The target is a DUF4902 domain-containing protein from Bacillaceae, or possibly one domain of it. The binding site spans strands and loops that mix aromatic and charged side chains.

Target sequence: MLGIKNYKPVFYGDSLEFIKNHGNRLRSMVNKNLCGMWTVHEVSSGEFWGDCPVVLLIGGQQLEFCSFKDQIAVSWNAIDVNESIIWYGSWDLRLEWRKNAIKGTSALTGSPVEGADLIETAQRGHSSTLKGLGLKTAKGYISLFNEFDETVLAFKKNEECLYTEI

The starting design, a 75-residue minibinder: DPEERPRKKLERLFANVKSLEQVRFILLQLGFDEVLDRILSAVRGPVAKGDAEGAREIIVEIAMEELEERERRMR

Modelled complex:
């Protein structure tokens, strides 16, 4: 998927189903160090490419987060960040993995994870919608969430979202 | 502005539309399958005439309409 070898994620819009499948593994990251983050960037502009997964290395486990349509996916240890991202060859789009390239990432690297939150939007007259994943660390917070089918990274909680400890 | 980011991306991706195959590929990679047939039908004329700018405008407007609908459902 997305020109990334061996990447075949399962997407979720439902928080309960997401937690049923990933909750235990997400909880197991508590007290493990956030060792690095890899993001995809367009080569010529350097701009973050939020359609592609974001990769977090936590205690030797590779967490892979992706936003697609109005859903999110988490997968584990599937992506090799040292391999090329290959788009359909008739298009002049060049993408590459970059380590710790997002401003604010360095401040969190080396910090133990203290907890994981489910990020949801609360809609009037609707059930909550699964939006993303938040990680609390000893040195700060990082959110990964779906906005307009792209992953957005933030280093503080959004007042318009619901954060529920996993 | 949260709408400006995806709009600029779409404008860049479709800056030089040359074929319906390119349009189909990019839209499927970005998850626009629900509006794919509508977009391809709308840009068939402009693409056949080599009107890359006209094709781009149609694609971006329909794709942004779908993104806005998805965000509305998430609010």
């Amino acid at each position: 998927m997305l020109g990334i070898k061996n990447y075949k994620p399962v997407f979720y819009g439902d928080s309960l189903e997401f937690i049923k499948n990933h909750g235990n593994r997400l909880r197991s990251m508590v007290n493990k160090n956030l060792c690095g983050m890899w993001t995809v960037h367009e080569v010529s502009s350097g701009e973050f490419w939020g359609d592609c997964p974001v990769v977090l290395l936590i205690g030797g486990q590779q967490l892979e987060f992706c936003s697609f349509k109005d859903q999110i996916a988490v997968s584990w240890n599937a992506i090799d960040v040292n391999e090329s991202i290959i788009w359909y060859g008739s298009w002049d789009l060049r993408l590459e993995w970059r380590k710790n390239a997002i401003k604010g990432t360095s401040a969190l690297t080396g910090s133990p994870v203290e907890g994981a939150d489910l990020i949801e939007t609360a809609q009037r007259g609707h059930s909550s919608t699964l939006k993303g994943l938040g990680l609390k660390t000893a040195k700060g917070y990082i959110s990964l969430f779906n906005e307009f089918d792209e992953t957005v990274l933030a280093f503080k909680k959004n007042e318009e979202c619901l954060y529920t400890e996993i | 502005d949260p709408e400006e980011r995806p709009r600029k991306k779409l404008e860049r991706l479709f800056a030089n539309v040359k074929s319906l195959e390119q349009v189909r590929f990019i839209l499927l990679q970005l998850g626009f399958d629900e509006v794919l047939d509508r977009i391809l039908s709308a840009v068939r004329g402009p693409v056949a005439k080599g009107d890359a700018e006209g094709a781009r405008e149609i694609i971006v407007e329909i794709a942004m309409e779908e993104l806005e609908e998805r965000e509305r459902r998430m609010r």

All structures and binding effects here are computed, not measured in a laboratory. Each step makes substitutions in the binder and is compared with the reference, the best design so far, beginning with the starting design.

## Step 1: positions 13 and 29

Does predicted binding survive leucine 13 to tryptophan and glutamine 29 to arginine intact? No, it weakens. In the reference, Leu13 in helix 1 rests on the target's Trp49 and Leu93, and Gln29 in helix 2 on its Trp87. The larger replacements may crowd these surfaces, but no reliable pose emerges to confirm that.

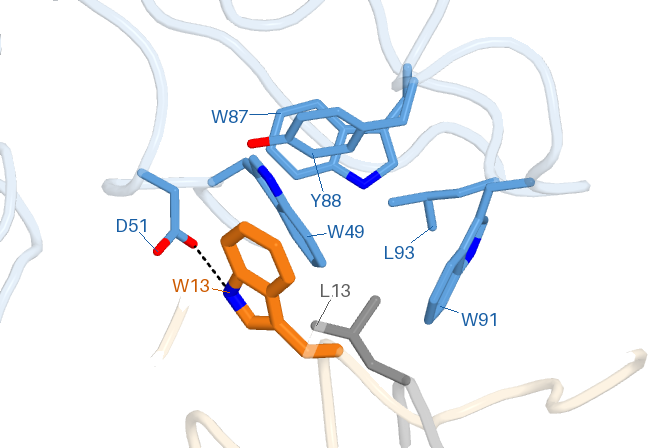
Leucine 13 to tryptophan near target Trp49 and Leu93, with the old side chain gray, the new one orange and target residues blue. Each close-up shows one of several predicted models, with close polar atoms joined by dashes; the text goes by what most predictions agree on, which may be fewer bonds.

## Step 2: positions 26, 67 and 71

Which way does modelled affinity move with isoleucine 26 to phenylalanine, leucine 67 to glycine and glutamate 71 to leucine? Sharply downward, and the pose becomes uncertain. Ile26 meets the target's Trp91, while Leu67 and Glu71 in helix 4 lie against its Phe148. Glycine offers no side chain for packing, and leucine cannot reproduce Glu71's hydrogen bond to that residue's backbone, so both are suspects.

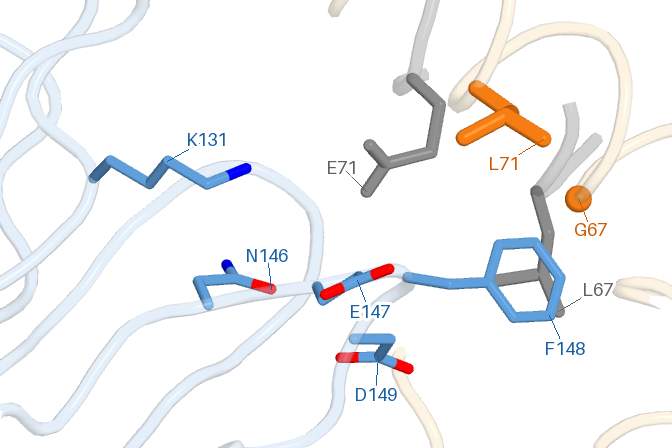
Glutamate 71 to leucine and leucine 67 to glycine near target Phe148 and Asp149.

## Step 3: positions 13, 67 and 70

In which direction do leucine 13 to glutamine, leucine 67 to glutamine and arginine 70 to methionine push predicted binding? Far downward. Two leucines that touch target aromatics turn polar, and methionine cannot keep Arg70's salt bridge to the target's Asp149. With no dependable pose, any of these could be responsible.

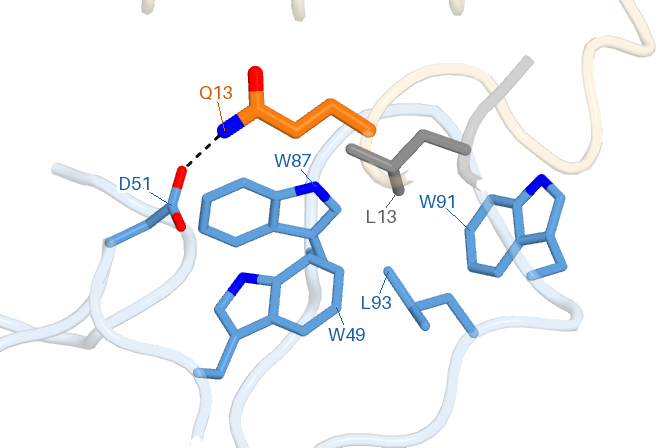
Leucine 13 to glutamine near target Trp49 and Leu93.

## Step 4: positions 9, 13 and 68

True or false: lysine 9 to alanine, leucine 13 to tyrosine and glutamate 68 to alanine would cost the binder predicted affinity. True, a great deal, and its placement becomes unclear. Lys9 lies along the target's Trp49 and pairs with its Asp51 and Glu150; alanine has neither the reach nor the charge. Tyr13 may also fit poorly, while Glu68 has little contact to lose.

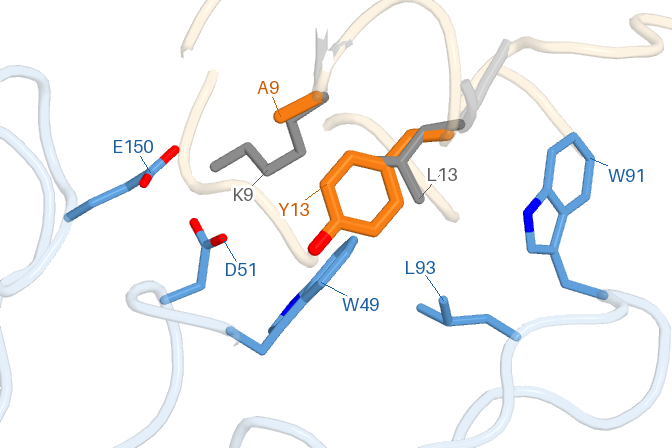
Leucine 13 to tyrosine and lysine 9 to alanine, overlaid on the reference pose near target Trp49, Asp51 and Glu150.

## Step 5: positions 22 and 71

Does computed binding come through glutamine 22 to leucine and glutamate 71 to tryptophan unharmed? No, it declines. Gln22 sits against the target's Trp91, and Glu71 bonds to the backbone of its Phe148. A bulky indole may be a poor stand-in for that carboxylate, though the new geometry is unresolved.

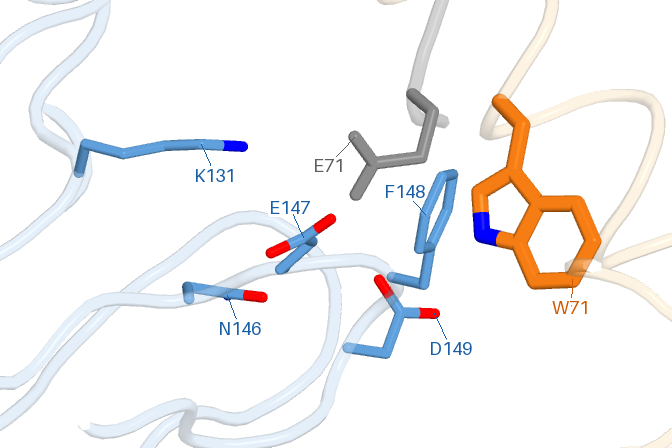
Glutamate 71 to tryptophan near target Glu147 and Phe148.

## Step 6: positions 68 and 74

Where does predicted affinity go with glutamate 68 to valine and methionine 74 to glutamine? Upward, and this variant becomes the reference. Position 68 only grazes the target's Phe148 either way. Gln74 gives up methionine's packing on target Asp70 and Thr129, keeps the backbone hydrogen bonds to Thr121 and Gln123, and adds a hydrogen bond to Lys131. Its amide plausibly suits this polar patch, although the two substitutions are not tested apart.

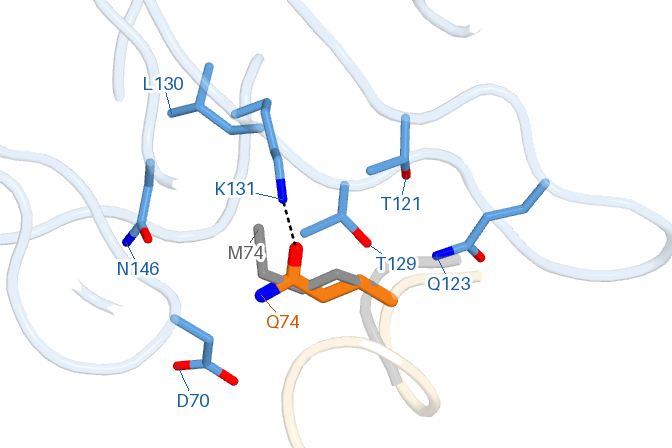
Methionine 74 to glutamine near target Thr121, Gln123 and Lys131.

## Step 7: positions 5 and 6

Which way do arginine 5 to glycine and proline 6 to histidine push modelled binding? Downward. His6 retains contact with the target's Phe148 and gains a hydrogen bond to its Glu150. Gly5, however, forfeits arginine's salt bridges to target Glu147 and Glu150, which probably matter more on this acidic surface.

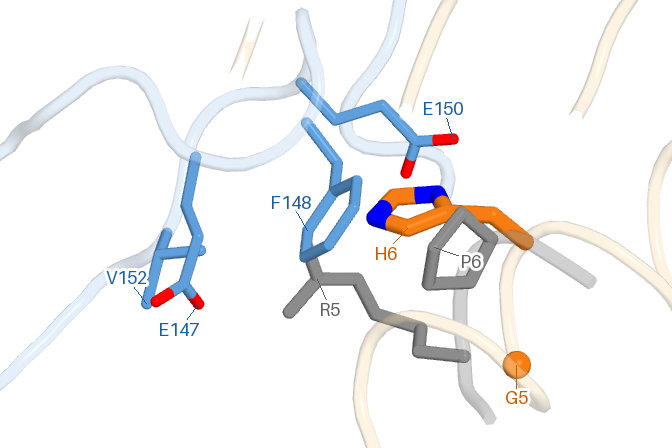
Proline 6 to histidine and arginine 5 to glycine near target Glu147, Phe148 and Glu150.

## Step 8: positions 33 and 71

True or false: aspartate 33 to asparagine and glutamate 71 to methionine would lower predicted binding. True, it falls. In the binder's loop, Asn33 reduces a salt bridge with the target's Lys69 to a hydrogen bond, though neighbouring Glu34 takes over the pairing. Met71 still touches the target's Phe148 but loses both the bond to its backbone and the reference's salt bridge to target Lys131. The binder's Arg5 and Arg12 each lose a salt bridge too.

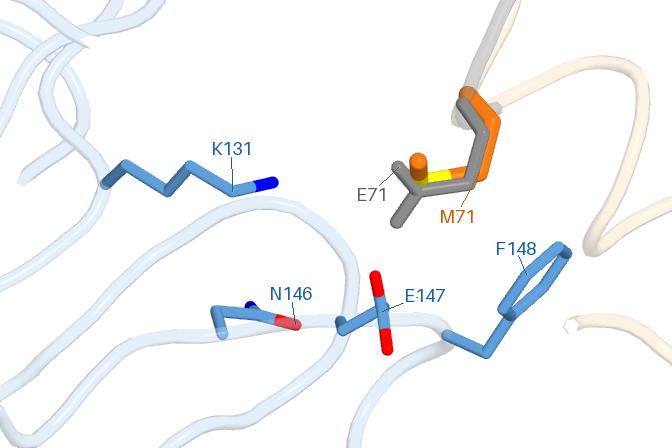
Glutamate 71 to methionine near target Lys131 and Phe148.

## Step 9: positions 3 and 12

Does predicted binding survive glutamate 3 to serine and arginine 12 to phenylalanine? Yes, and it improves, so both are carried forward. Ser3 meets the target's Phe148 as glutamate does. Phe12 trades salt bridges with target Glu42 and Glu47 for contact with Trp49, while still leaning on Glu42. Aromatic packing may be worth more than those charge pairs, though shedding Glu3's charge near an acidic patch could also help.

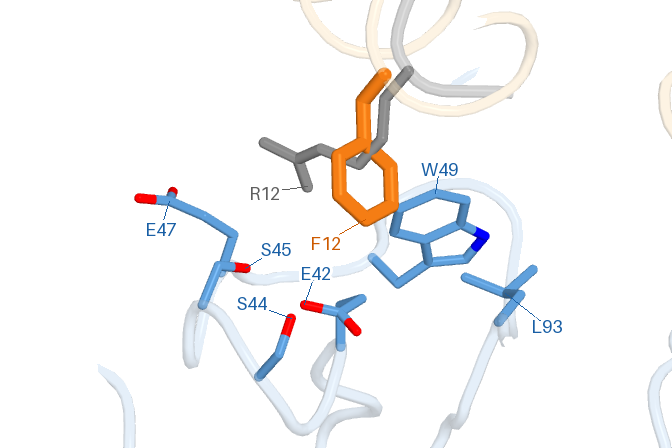
Arginine 12 to phenylalanine near target Glu42, Glu47 and Trp49.

## Step 10: positions 5 and 71

Which direction does computed affinity take with arginine 5 to leucine and glutamate 71 to aspartate? Steeply downward. Leu5 makes no lasting contact where arginine pairs with the target's Glu147 and Glu150. Asp71 keeps the negative charge yet loses the bonds to target Lys131 and the Phe148 backbone, presumably because it is one carbon too short.

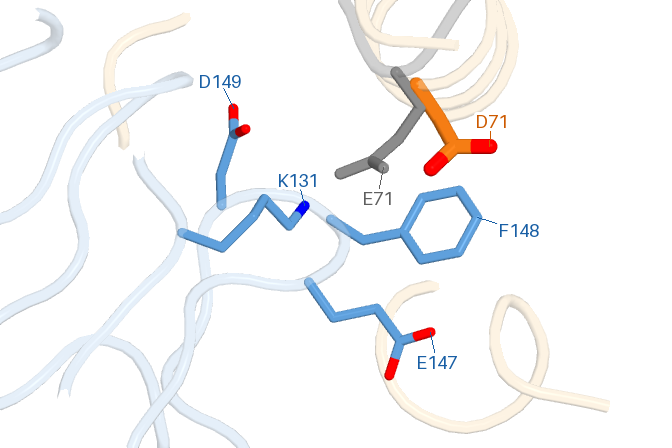
Glutamate 71 to aspartate near target Lys131 and Phe148.

## Step 11: positions 25, 61 and 75

In which direction do phenylalanine 25 to glutamine, glutamate 61 to arginine and arginine 75 to glutamine push predicted binding? Upward, giving a new reference. Gln25 lies on the target's Tyr88 as phenylalanine does, Arg61 stays clear of the interface, and Gln75 only brushes the target. Nearby, binder Ile26 gains contact with target Gly89, and binder Gln29 bonds to the backbone of Tyr88. Helix 2 may settle more snugly, but no single substitution can take the credit.

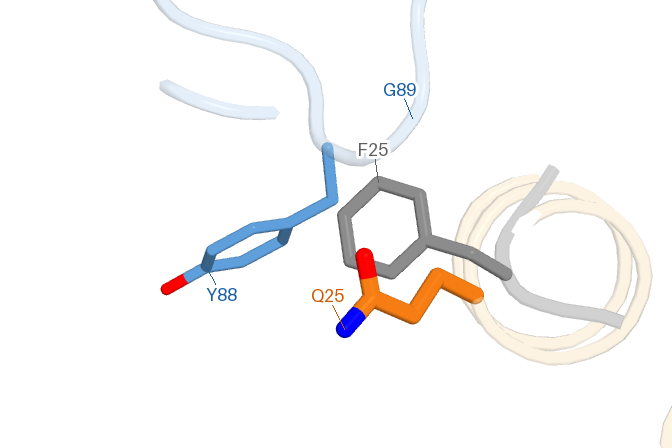
Phenylalanine 25 to glutamine near target Tyr88 and Gly89.

## Step 12: positions 3 and 71

True or false: serine 3 to glutamate and glutamate 71 to histidine would cost some modelled affinity. True, it drops. Both positions still touch the target's Phe148, but His71 bonds to neither that residue's backbone nor target Lys131. This is the likelier cause, though the restored charge at position 3 may contribute.

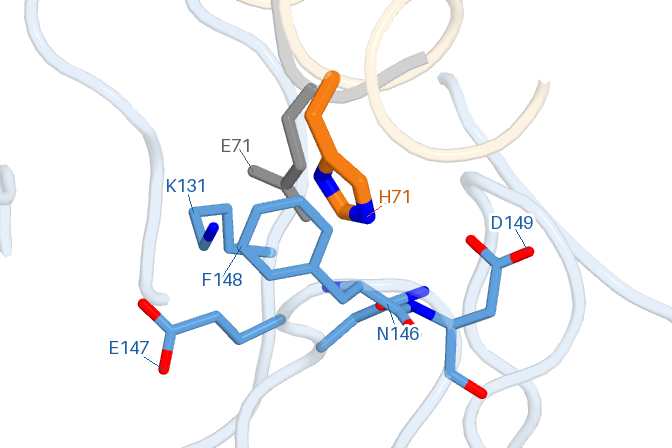
Glutamate 71 to histidine near target Lys131 and Phe148.

## Step 13: positions 13 and 71

Does predicted binding withstand leucine 13 to glutamate and glutamate 71 to alanine? No, it weakens greatly, with no trustworthy pose. Glu13 would put a charge where leucine covers the target's Trp49, and alanine cannot make Glu71's polar bonds. Both ends of the interface may suffer.

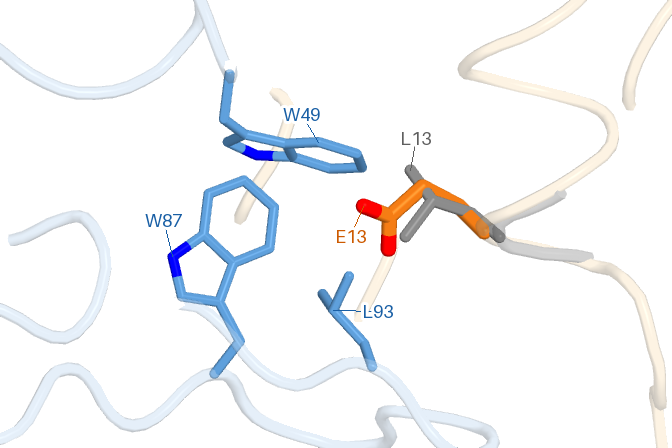
Leucine 13 to glutamate, overlaid on the reference pose near target Trp49 and Leu93.

## Step 14: positions 12 and 26

Which way does expected affinity move with phenylalanine 12 to tyrosine and isoleucine 26 to methionine? Far downward, and the binder cannot be placed reliably. Phe12 nestles among the target's Glu42, Trp49 and Leu93, while Ile26 rests on its Gly89. An added hydroxyl or a more flexible chain might disturb the fit, but these contacts do not explain so large a loss.

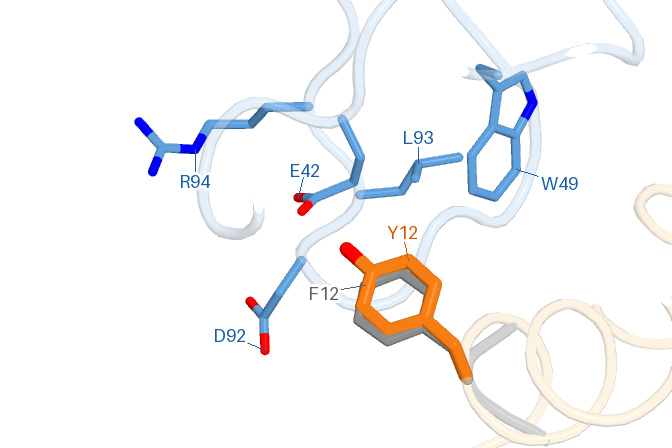
Phenylalanine 12 to tyrosine, overlaid on the reference pose near target Glu42, Trp49 and Leu93.

## Step 15: positions 9 and 14

Where do lysine 9 to phenylalanine and phenylalanine 14 to threonine push computed binding? Sharply downward, leaving the pose in doubt. Phe9 cannot replace lysine's salt bridges to the target's Asp51 and Glu150. Phe14 has no regular target contact, so any harm there may come through the binder's own fold.

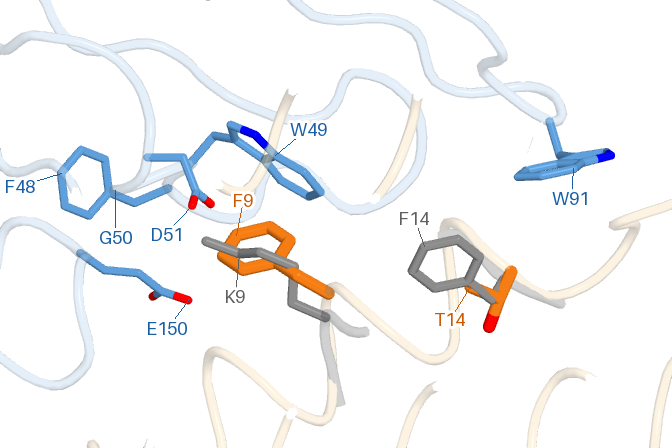
Lysine 9 to phenylalanine and phenylalanine 14 to threonine, overlaid on the reference pose near target Trp49, Asp51 and Glu150.

## What the target wants

The best design combines the substitutions of steps 6, 9 and 11. It is predicted to bind far better than the start, with a confidently modelled interface.

Its sequence: DPSERPRKKLEFLFANVKSLEQVRQILLQLGFDEVLDRILSAVRGPVAKGDAEGAREIIVRIAMEELVERERRQQ

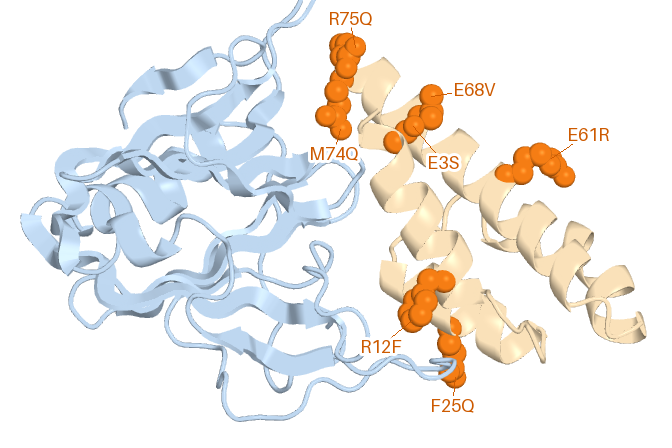
The final complex, with the target pale blue, the binder pale orange and side chains that differ from the start as orange spheres.

Because substitutions come in groups, each position's preference is an inference. In helix 1, the predictions favor long, positive side chains, Arg5 and Lys9, facing the target's Glu150 and Asp51, with nonpolar Phe12 and Leu13 on its Trp49. In helix 2, they favor Gln25, Ile26 and Gln29 along the target's Trp87 to Gly89.

In helix 4, they favor Leu67 against the target's Phe148, Arg70 paired with its Asp149, and Glu71 and Gln74 bonding to its Lys131. Position 71 seems to need both glutamate's charge and its reach, since every variant replacing it fares worse.

The predictions argue against removing the positive charges at positions 5 and 9, putting aromatic or polar residues at 13, or assuming that similar side chains are interchangeable at 12, 26 and 71.